Substitutions in a Minibinder against an HTH-Type Transcriptional Regulator from Bacillaceae

The target is an HTH-type transcriptional regulator from Bacillaceae, and the sequence shown may be one domain of it. The binder is an 89-residue minibinder.

Target sequence: MNQHYEETKDQLITEFTKTIELFGLSTLESRLFAYLYITNEPKTLDEMSEALGKSKTAMSTNIRSLAHLNLVSQVWKKGVRRDMYKANSQLFKLFINFYMRKWIDSTTQQKENLEELVVEANKLNQSDEDTKEHTELILRIDDIMKFHDDLLVTFNELRKGVR

Starting binder sequence: SEEKIELLERAKRAFERLQELADRAEDPLVVSALLRLILATMDLIIILGLEKYFDKEEAYEYVRNKLEDIEEKADILEEMIEEAEEEAQ

A model of the two together, with the target as the first chain:
Amino acid sequence: MNQHYEETKDQLITEFTKTIELFGLSTLESRLFAYLYITNEPKTLDEMSEALGKSKTAMSTNIRSLAHLNLVSQVWKKGVRRDMYKANSQLFKLFINFYMRKWIDSTTQQKENLEELVVEANKLNQSDEDTKEHTELILRIDDIMKFHDDLLVTFNELRKGVR
Amino acid sequence: SEEKIELLERAKRAFERLQELADRAEDPLVVSALLRLILATMDLIIILGLEKYFDKEEAYEYVRNKLEDIEEKADILEEMIEEAEEEAQ
Repeated sequence: MNQHYEETKDQLITEFTKTIELFGLSTLESRLFAYLYITNEPKTLDEMSEALGKSKTAMSTNIRSLAHLNLVSQVWKKGVRRDMYKANSQLFKLFINFYMRKWIDSTTQQKENLEELVVEANKLNQSDEDTKEHTELILRIDDIMKFHDDLLVTFNELRKGVR
Repeated sequence: SEEKIELLERAKRAFERLQELADRAEDPLVVSALLRLILATMDLIIILGLEKYFDKEEAYEYVRNKLEDIEEKADILEEMIEEAEEEAQ
């Protein structure tokens, strides 16, 4: 394989990695997926480790994360005893669903954290001191929580449009 | 409002169209471009869903202009996909 082909493939993997990161995967998850998708061949953990310049342990951790998301599949090859993995094709739906799930989960977690802050803030307002400042804080937190509710509604409606 | 409804329906059609194109595309560069347009379209749908947090006229102008750009790029990518499909015959 000539040097220009390998350089072109590496550049393509780099550009595809940037696109995958936009959907909320980690840099290493994105690089690993991009490598598998572009090469379009089953790969062992050793091959992944060599290609990405990362430990076999890091590859194992990241490949399991990708498999959990259904972005890669374990492939069994007759005569090959080591585990091999290949990127699933036609997966834009899974990227879209993963992206929306991350937003929904993060928004829900932040709303729960804000609810806890309201409880704690109300405990502190047991005295007459700083009542105006406390009221303004609670109103700001309520506004932020309402924004999170509106965002959740919007993301849930967006999910209905996924093929 | 009437404009919100029209822009939202237009954005939803673009969203569905881009997904259909992504199903057909095999060239990784075309797939990458389609994924970016899908994200951009999702952003517009989100902006419309959160319109009360924006100046509505500015938001609608932004959405209108971005949708036009998205639709033009989708046309180009669709032509590339169709050409690739014809060569595979």

All structures here are computed models, and every gain, loss or neutral result is a computational estimate rather than a measurement. Each trial is compared with the template, meaning the best design so far, and its changes are kept only if it is predicted to improve on that template.

The site on the target is a largely apolar, helical surface with polar and charged residues around it. Its greasy part includes the target's L12, F16, L22, F23, F92, I96, F147, L151 and L158. Polar or charged features are supplied by the target's T19, Y99, D150 and R163. The binder meets this surface with two helices. On helix 1, binder F15 rests against L158, G161 and V162, while Q19 hydrogen-bonds to the backbone of G161 and R163, and D23 forms a salt bridge with R163. Helix 2 carries most of the contact: L35, L39, M42, I46 and L50 cover apolar target residues, S32 and R36 hydrogen-bond to T19, and K52 and Y53 engage D150.

Trial 1 combines F15M on helix 1, A25G in the loop after it, and L39H and M42S on helix 2. Together these changes are a predicted loser for binding the target, by a large margin, and the template stays as it is. In the template, F15 covers L158, G161 and V162, L39 sits among L22, F23 and Y99, and M42 reaches I96, Y99, M100 and L158; A25 has no steady contact. The model does not place the variant reliably, so its new contacts cannot be read. A plausible reason is that L39H and M42S put polar side chains against an apolar surface, though the trial cannot separate the four changes.

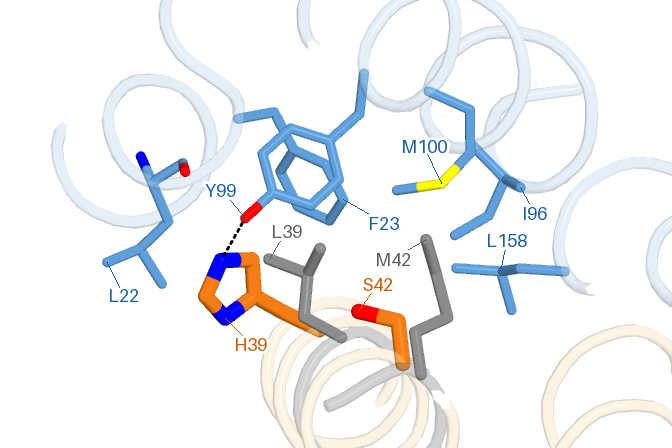
Close-up of L39H and M42S, with the old side chains in gray, the new ones in orange and target residues L22, F23, I96, Y99, M100 and L158 in blue. Here and below, any dashes link polar atoms that lie close in one sampled model; some don't hold up in repeat predictions, and the text doesn't count them.

Trial 2 makes one change, D43H, in the middle of helix 2. The sequence containing D43H is predicted to bind the target more tightly, and it becomes the new template. D43 has only a faint contact with the target's Y99, whereas H43 forms a hydrogen bond with it. The likely benefit is that histidine offers an aromatic, polar partner to the tyrosine in place of a negative charge.

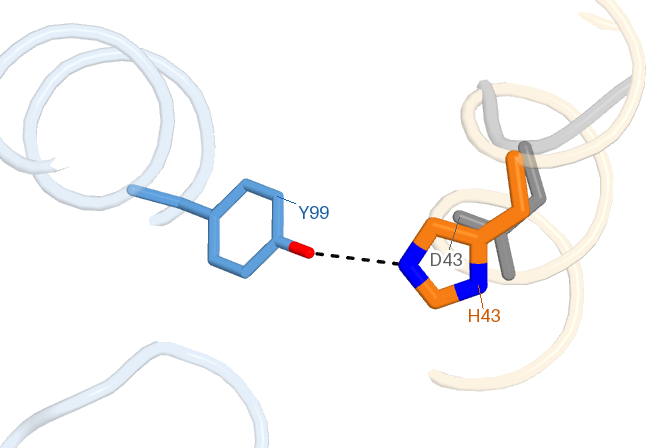
Close-up of D43H beside target residue Y99.

Trial 3 applies D23Y on helix 1 and S32Q, M42S and K52D on helix 2. Built from the template, this variant is predicted to be much the weaker binder, and it is set aside. Two positions lose contact: S42 keeps L158 but gives up I96, Y99 and M100, and D52 no longer has the salt bridge that K52 makes with the target's D150. The other two do not. Y23 keeps F92 and adds Q90, while Q32 keeps F16 and the hydrogen bond to T19 and adds E15, including a hydrogen bond to its backbone. The loss probably owes something to K52D, which sets one negative charge near another, but the trial does not isolate it.

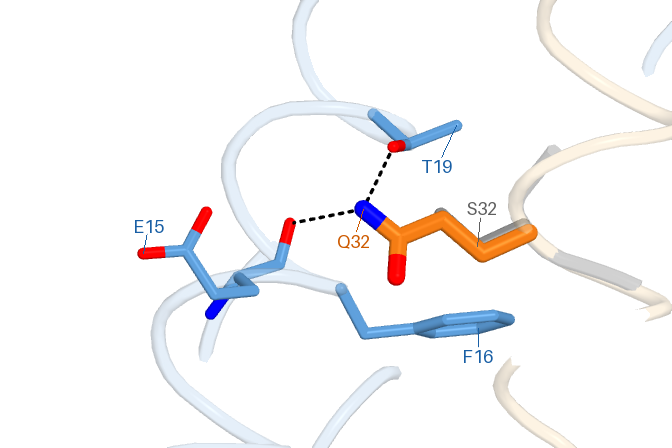
Close-up of S32Q with target residues E15, F16 and T19.

Trial 4 brings together D23N on helix 1 and L29Y, R36V and I45R on helix 2. The variant is predicted to bind the target far worse, so the template is unchanged. N23 loses the contact with F92, and V36 loses the hydrogen bond to T19 along with most of its contact there. Y29 keeps L12 and adds E15, and R45 still touches L158. Elsewhere, F15 comes away from L158 and G161, Q19 loses its hydrogen bond to the backbone of G161, and I38 gains F92. One likely contributor is R36V, since valine cannot replace arginine's hydrogen bond, but no single change can be blamed.

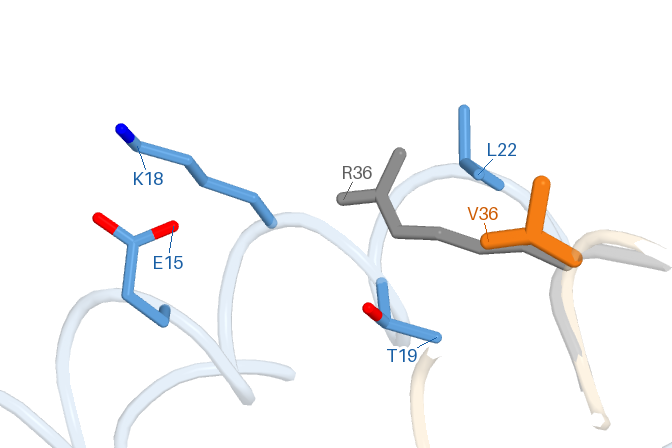
Close-up of R36V with target residues E15, K18, T19 and L22.

Trial 5 changes F15L and A22K on helix 1 and L50Q and Y53L near the end of helix 2. The combination is a predicted loser for binding the target, again by a large margin, and is not kept. In the template, F15 covers L158, G161 and V162, A22 sits on F92, L50 lies against F147, D150 and L151, and Y53 touches F147 and hydrogen-bonds to D150. The variant has no reliably modelled position, so what replaces these contacts is unknown. Polarity offers a tentative explanation: A22K and L50Q place charged or polar groups where the template has apolar ones, and Y53L removes a hydrogen-bonding group.

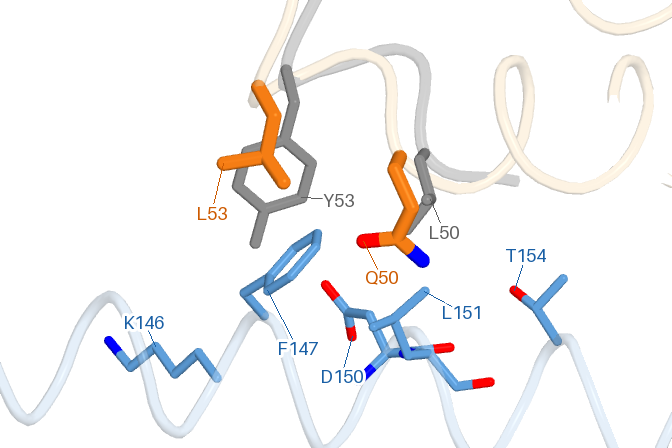
Close-up of L50Q and Y53L with target residues K146, F147, D150, L151 and T154.

Trial 6 pairs S32D with L50V, both on helix 2. The sequence containing S32D and L50V is predicted to bind the target more tightly, and both changes enter the template. The two positions keep their partners: D32 stays against F16 and hydrogen-bonds to T19, and V50 still covers F147, D150 and L151. Around them, V31 gains Y37 and F92 and L34 gains F92, while Q19 and D23 lose F92 and R36 loses L22. These mixed shifts do not clearly explain the gain, and the pair cannot be separated.

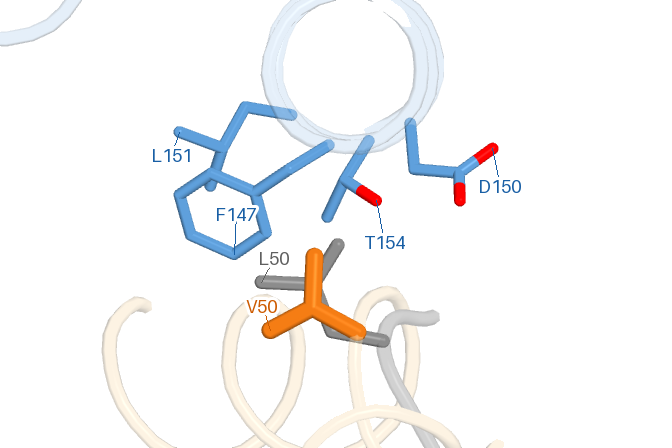
Close-up of L50V with target residues F147, D150, L151 and T154.

Trial 7 tests K12R on helix 1. Built from the template, this variant is predicted to be neither stronger nor weaker to any clear degree, and the template stays. Lysine and arginine alike have only a marginal contact with the target's E157. Because both are long and positively charged, little change is to be expected.

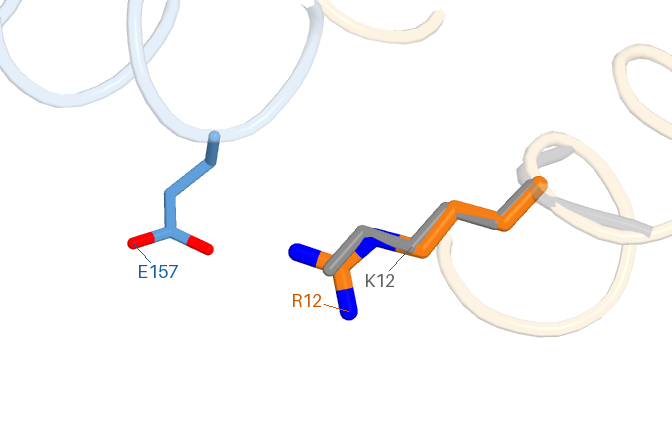
Close-up of K12R near target residue E157.

Trial 8 combines E20Q on helix 1 with V31L, D32L and L35A on helix 2. The variant is predicted to bind the target far worse and is not carried forward. Q20 loses the salt bridge between E20 and the target's R163. L31 keeps F92 but loses F16 and Y37, and L32 gains E15 yet gives up the hydrogen bond to T19. A35 retains only F92, where L35 also covers F16, T19, F23 and L91. The small alanine probably leaves apolar surface uncovered, although the other changes may share the cost.

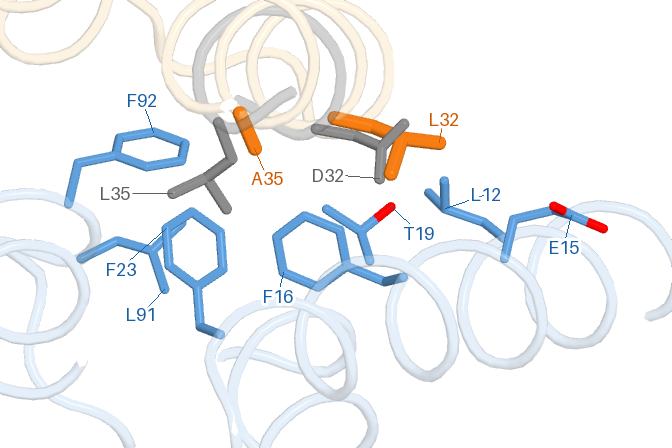
Close-up of L35A and D32L with target residues L12, E15, F16, T19, F23, L91 and F92.

Trial 9 makes the single change Q19F on helix 1. Q19F is a predicted loser for binding the target, and the template holds. Q19 touches I96 and R163 and hydrogen-bonds to the backbone of G161 and R163. F19 instead lies against F92, K93, I96 and V162, without those hydrogen bonds. Nearby, D23 loses its salt bridge with R163, and F15 loses I96 and G161. The extra apolar contact apparently does not repay the lost polar ones.

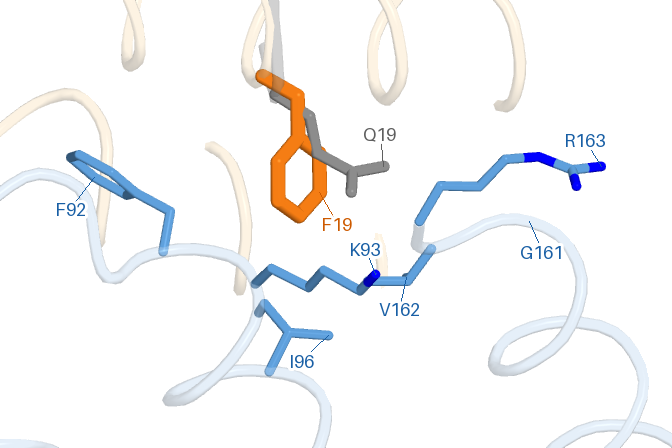
Close-up of Q19F with target residues F92, K93, I96, G161, V162 and R163.

Trial 10 tests L35Y at the center of helix 2's apolar face. The sequence containing L35Y is predicted to bind the target more loosely, so leucine stays. Y35 keeps F16, T19, F23 and F92, gains I20, F95 and a hydrogen bond to the backbone of F92, and loses L91. Meanwhile V31 and L34 lose F92, and Q19 and D23 gain it. The new side chain's own contacts would not suggest a loss; its larger size may disturb its neighbors.

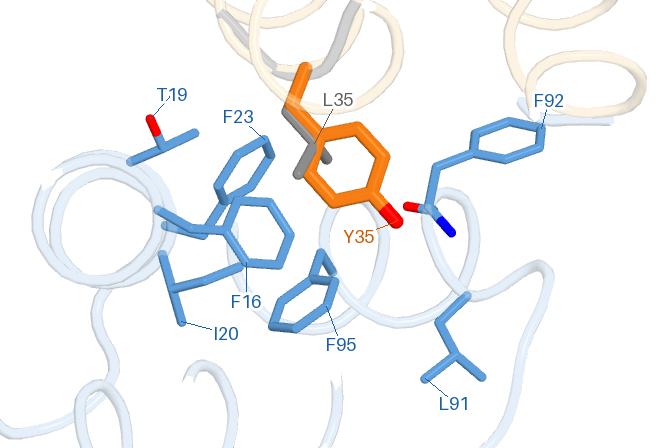
Close-up of L35Y with target residues F16, T19, I20, F23, L91, F92 and F95.

Trial 11 tests G49T, toward the end of helix 2. Built from the template, this variant is predicted to be much the weaker binder, and glycine is retained. G49 only grazes D150 and T154, while T49 sits firmly against both and hydrogen-bonds to T154. At the far side of the interface, however, Q19 loses its contact with R163 and the hydrogen bond to that residue's backbone, and D23 loses its salt bridge with R163. The added bulk may shift the binder enough to cost these helix 1 contacts.

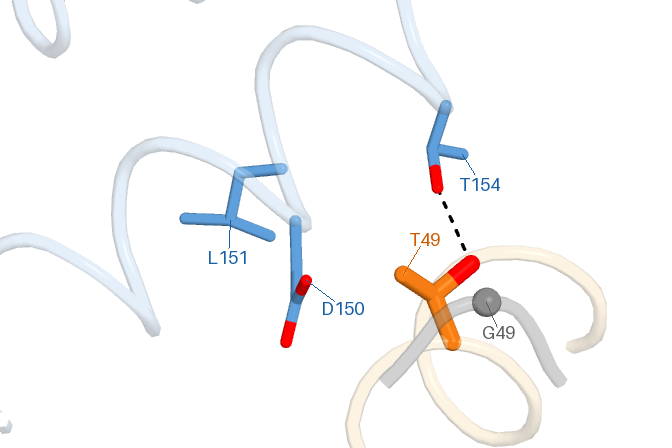
Close-up of G49T with target residues D150, L151 and T154.

Trial 12 joins K12N and D23E on helix 1 to P28F and L35V on helix 2. The variant is predicted to bind the target far worse, leaving the template as it was. E23 keeps the salt bridge with R163, and F28 keeps L12 and I38 while adding F16 and Y37. N12 loses only a marginal contact. V35, however, holds T19 and F23 but loses F16, L91 and F92, and V31 loses F16 and Y37. Valine's smaller size at position 35 is a likely part of the cost, though the trial does not isolate it.

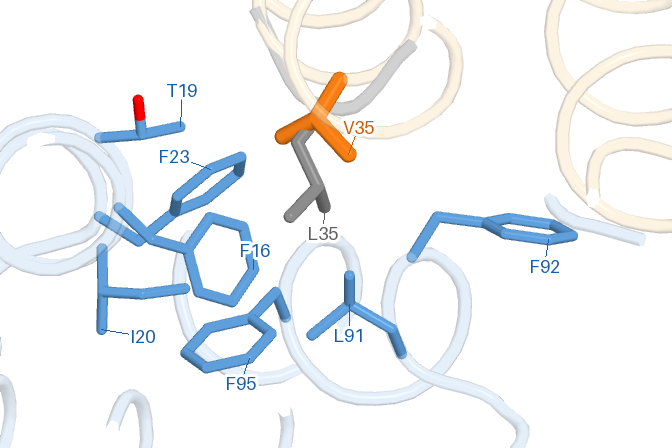
Close-up of L35V with target residues F16, T19, I20, F23, L91, F92 and F95.

Trial 13 combines K12R and A22G on helix 1 with L44S and Y53H on helix 2. Together these changes are a predicted winner for binding the target, and all four enter the template. H53 keeps F147 and the hydrogen bond to D150 and gains K146, but loses the hydrogen bond to the backbone of F147. F54 gains F147, while I46 loses T154 and L158. G22 touches F92 more weakly than A22 does, R12 loses a marginal contact, and position 44 has no steady contact either way. The contacts do not settle the cause, though K12R alone is predicted neutral in trial 7, so the gain probably involves the others.

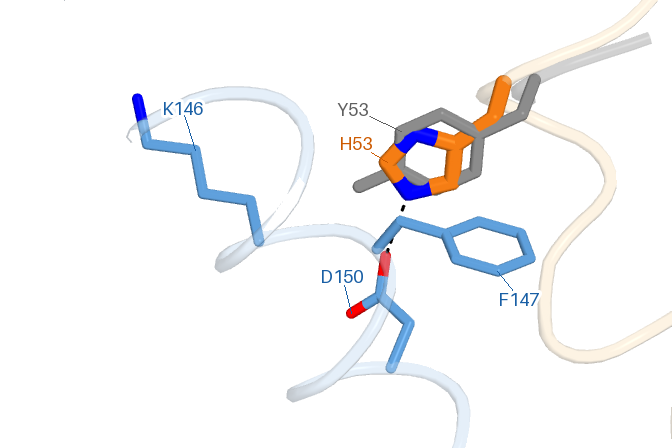
Close-up of Y53H with target residues K146, F147 and D150.

Trial 14 pairs E9K on helix 1 with A59V on helix 3. The sequence containing E9K and A59V is predicted to bind the target with about the same tightness, and the template is kept. Neither position has a steady target contact before or after, which fits the small effect. I46 regains T154 and L158, with no clear predicted benefit.

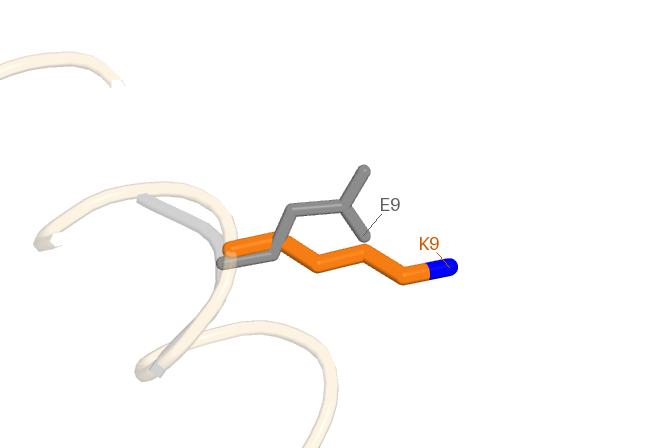
Close-up of E9K, with no target residue close enough to be drawn.

Trial 15 applies E20D on helix 1 and V50R on helix 2. Built from the template, this variant is predicted to be much the weaker binder, and it is rejected. D20 loses the slight contact E20 has with R163. R50 keeps L151 but gives up F147 and D150, and F54 also loses F147. A long, charged arginine probably suits this partly apolar spot poorly, though E20D is not separated from it.

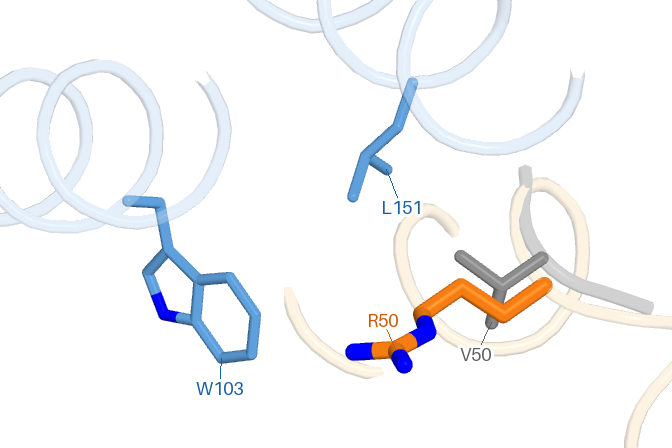
Close-up of V50R, with the old binder laid onto the new pose and target residues W103 and L151 drawn.

Trial 16 tests E9K alone. The variant is predicted to bind the target about as well as the template, which stays in place. Position 9 has no steady contact with either side chain, so even reversing its charge appears to matter little.

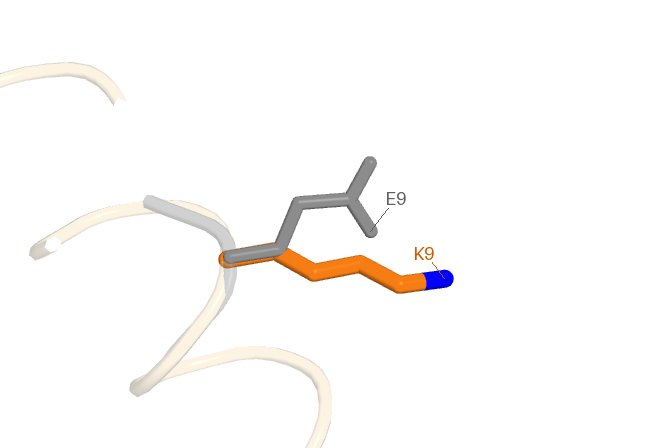
Close-up of E9K on its own, with no target residue close enough to be drawn.

Trial 17 tests E26K in the loop between helices 1 and 2. E26K is predicted to be neutral for binding the target, and the template is unchanged. E26 has a marginal contact with the target's Y37, and K26 has none. So slight a contact probably contributes little.

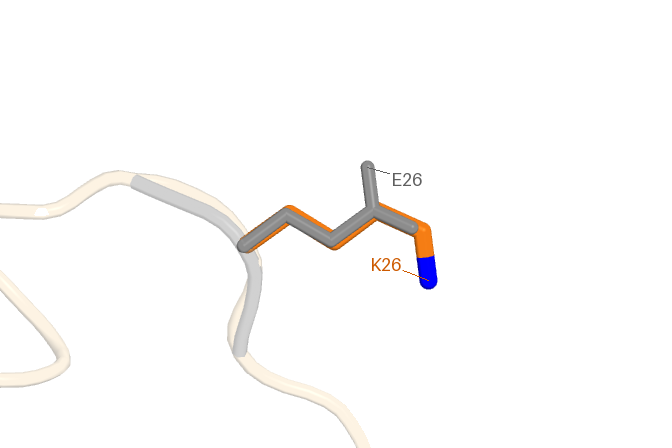
Close-up of E26K, with no target residue close enough to be drawn.

The best design overall is the template set in trial 13, which carries K12R, A22G, S32D, D43H, L44S, L50V and Y53H. It is predicted to bind far better than the starting design.

Best design sequence: SEEKIELLERARRAFERLQELGDRAEDPLVVDALLRLILATMHSIIILGVEKHFDKEEAYEYVRNKLEDIEEKADILEEMIEEAEEEAQ

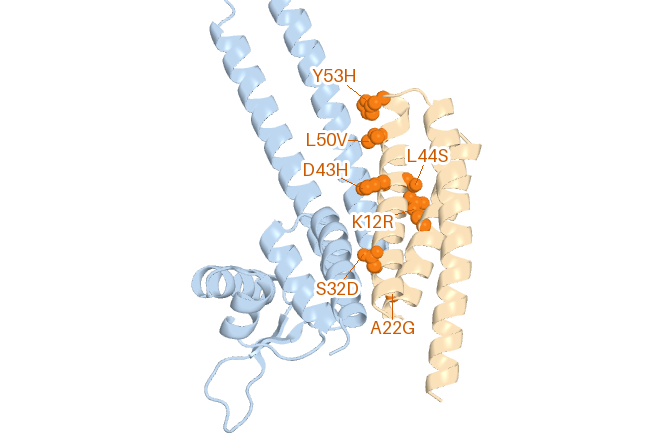
The whole final complex, with the target in pale blue, the binder in pale orange and the side chains that differ from the start as orange spheres.

Overall, the predictions favor a binder whose second helix covers the target's apolar surface and whose polar groups meet specific partners around it. At position 35, leucine is favored: tyrosine is predicted worse on its own, and alanine and valine appear only in losing combinations. Position 42 favors methionine over serine, and position 39 leucine over histidine, again from combined changes. Position 50 favors a modest apolar side chain, with valine in a winning pair and glutamine and arginine in losing groups. Position 15 appears to favor phenylalanine, though methionine and leucine were tried only alongside other changes.

Among the polar positions, histidine at 43, facing Y99, has the clearest support because it was tested alone. Glutamine at 19 is likewise favored over phenylalanine, in keeping with its hydrogen bonds to the backbone of G161 and R163. Aspartate at 32 and arginine at 36 both hydrogen-bond to T19, and lysine at 52 pairs with D150; the evidence for each comes from combinations. An acidic residue at 23 can pair with R163. Histidine at 53 keeps a hydrogen bond to D150 and belongs to a winning group.

The predictions advise against added bulk at G49, even when it brings new local contacts, and against trading the polar contacts of Q19 for apolar ones. They also caution against polar or charged replacements on the apolar face and against negative charge at position 52, with less certainty because those changes came in groups. Positions 9 and 26, and lysine or arginine at 12, appear to have little influence on binding.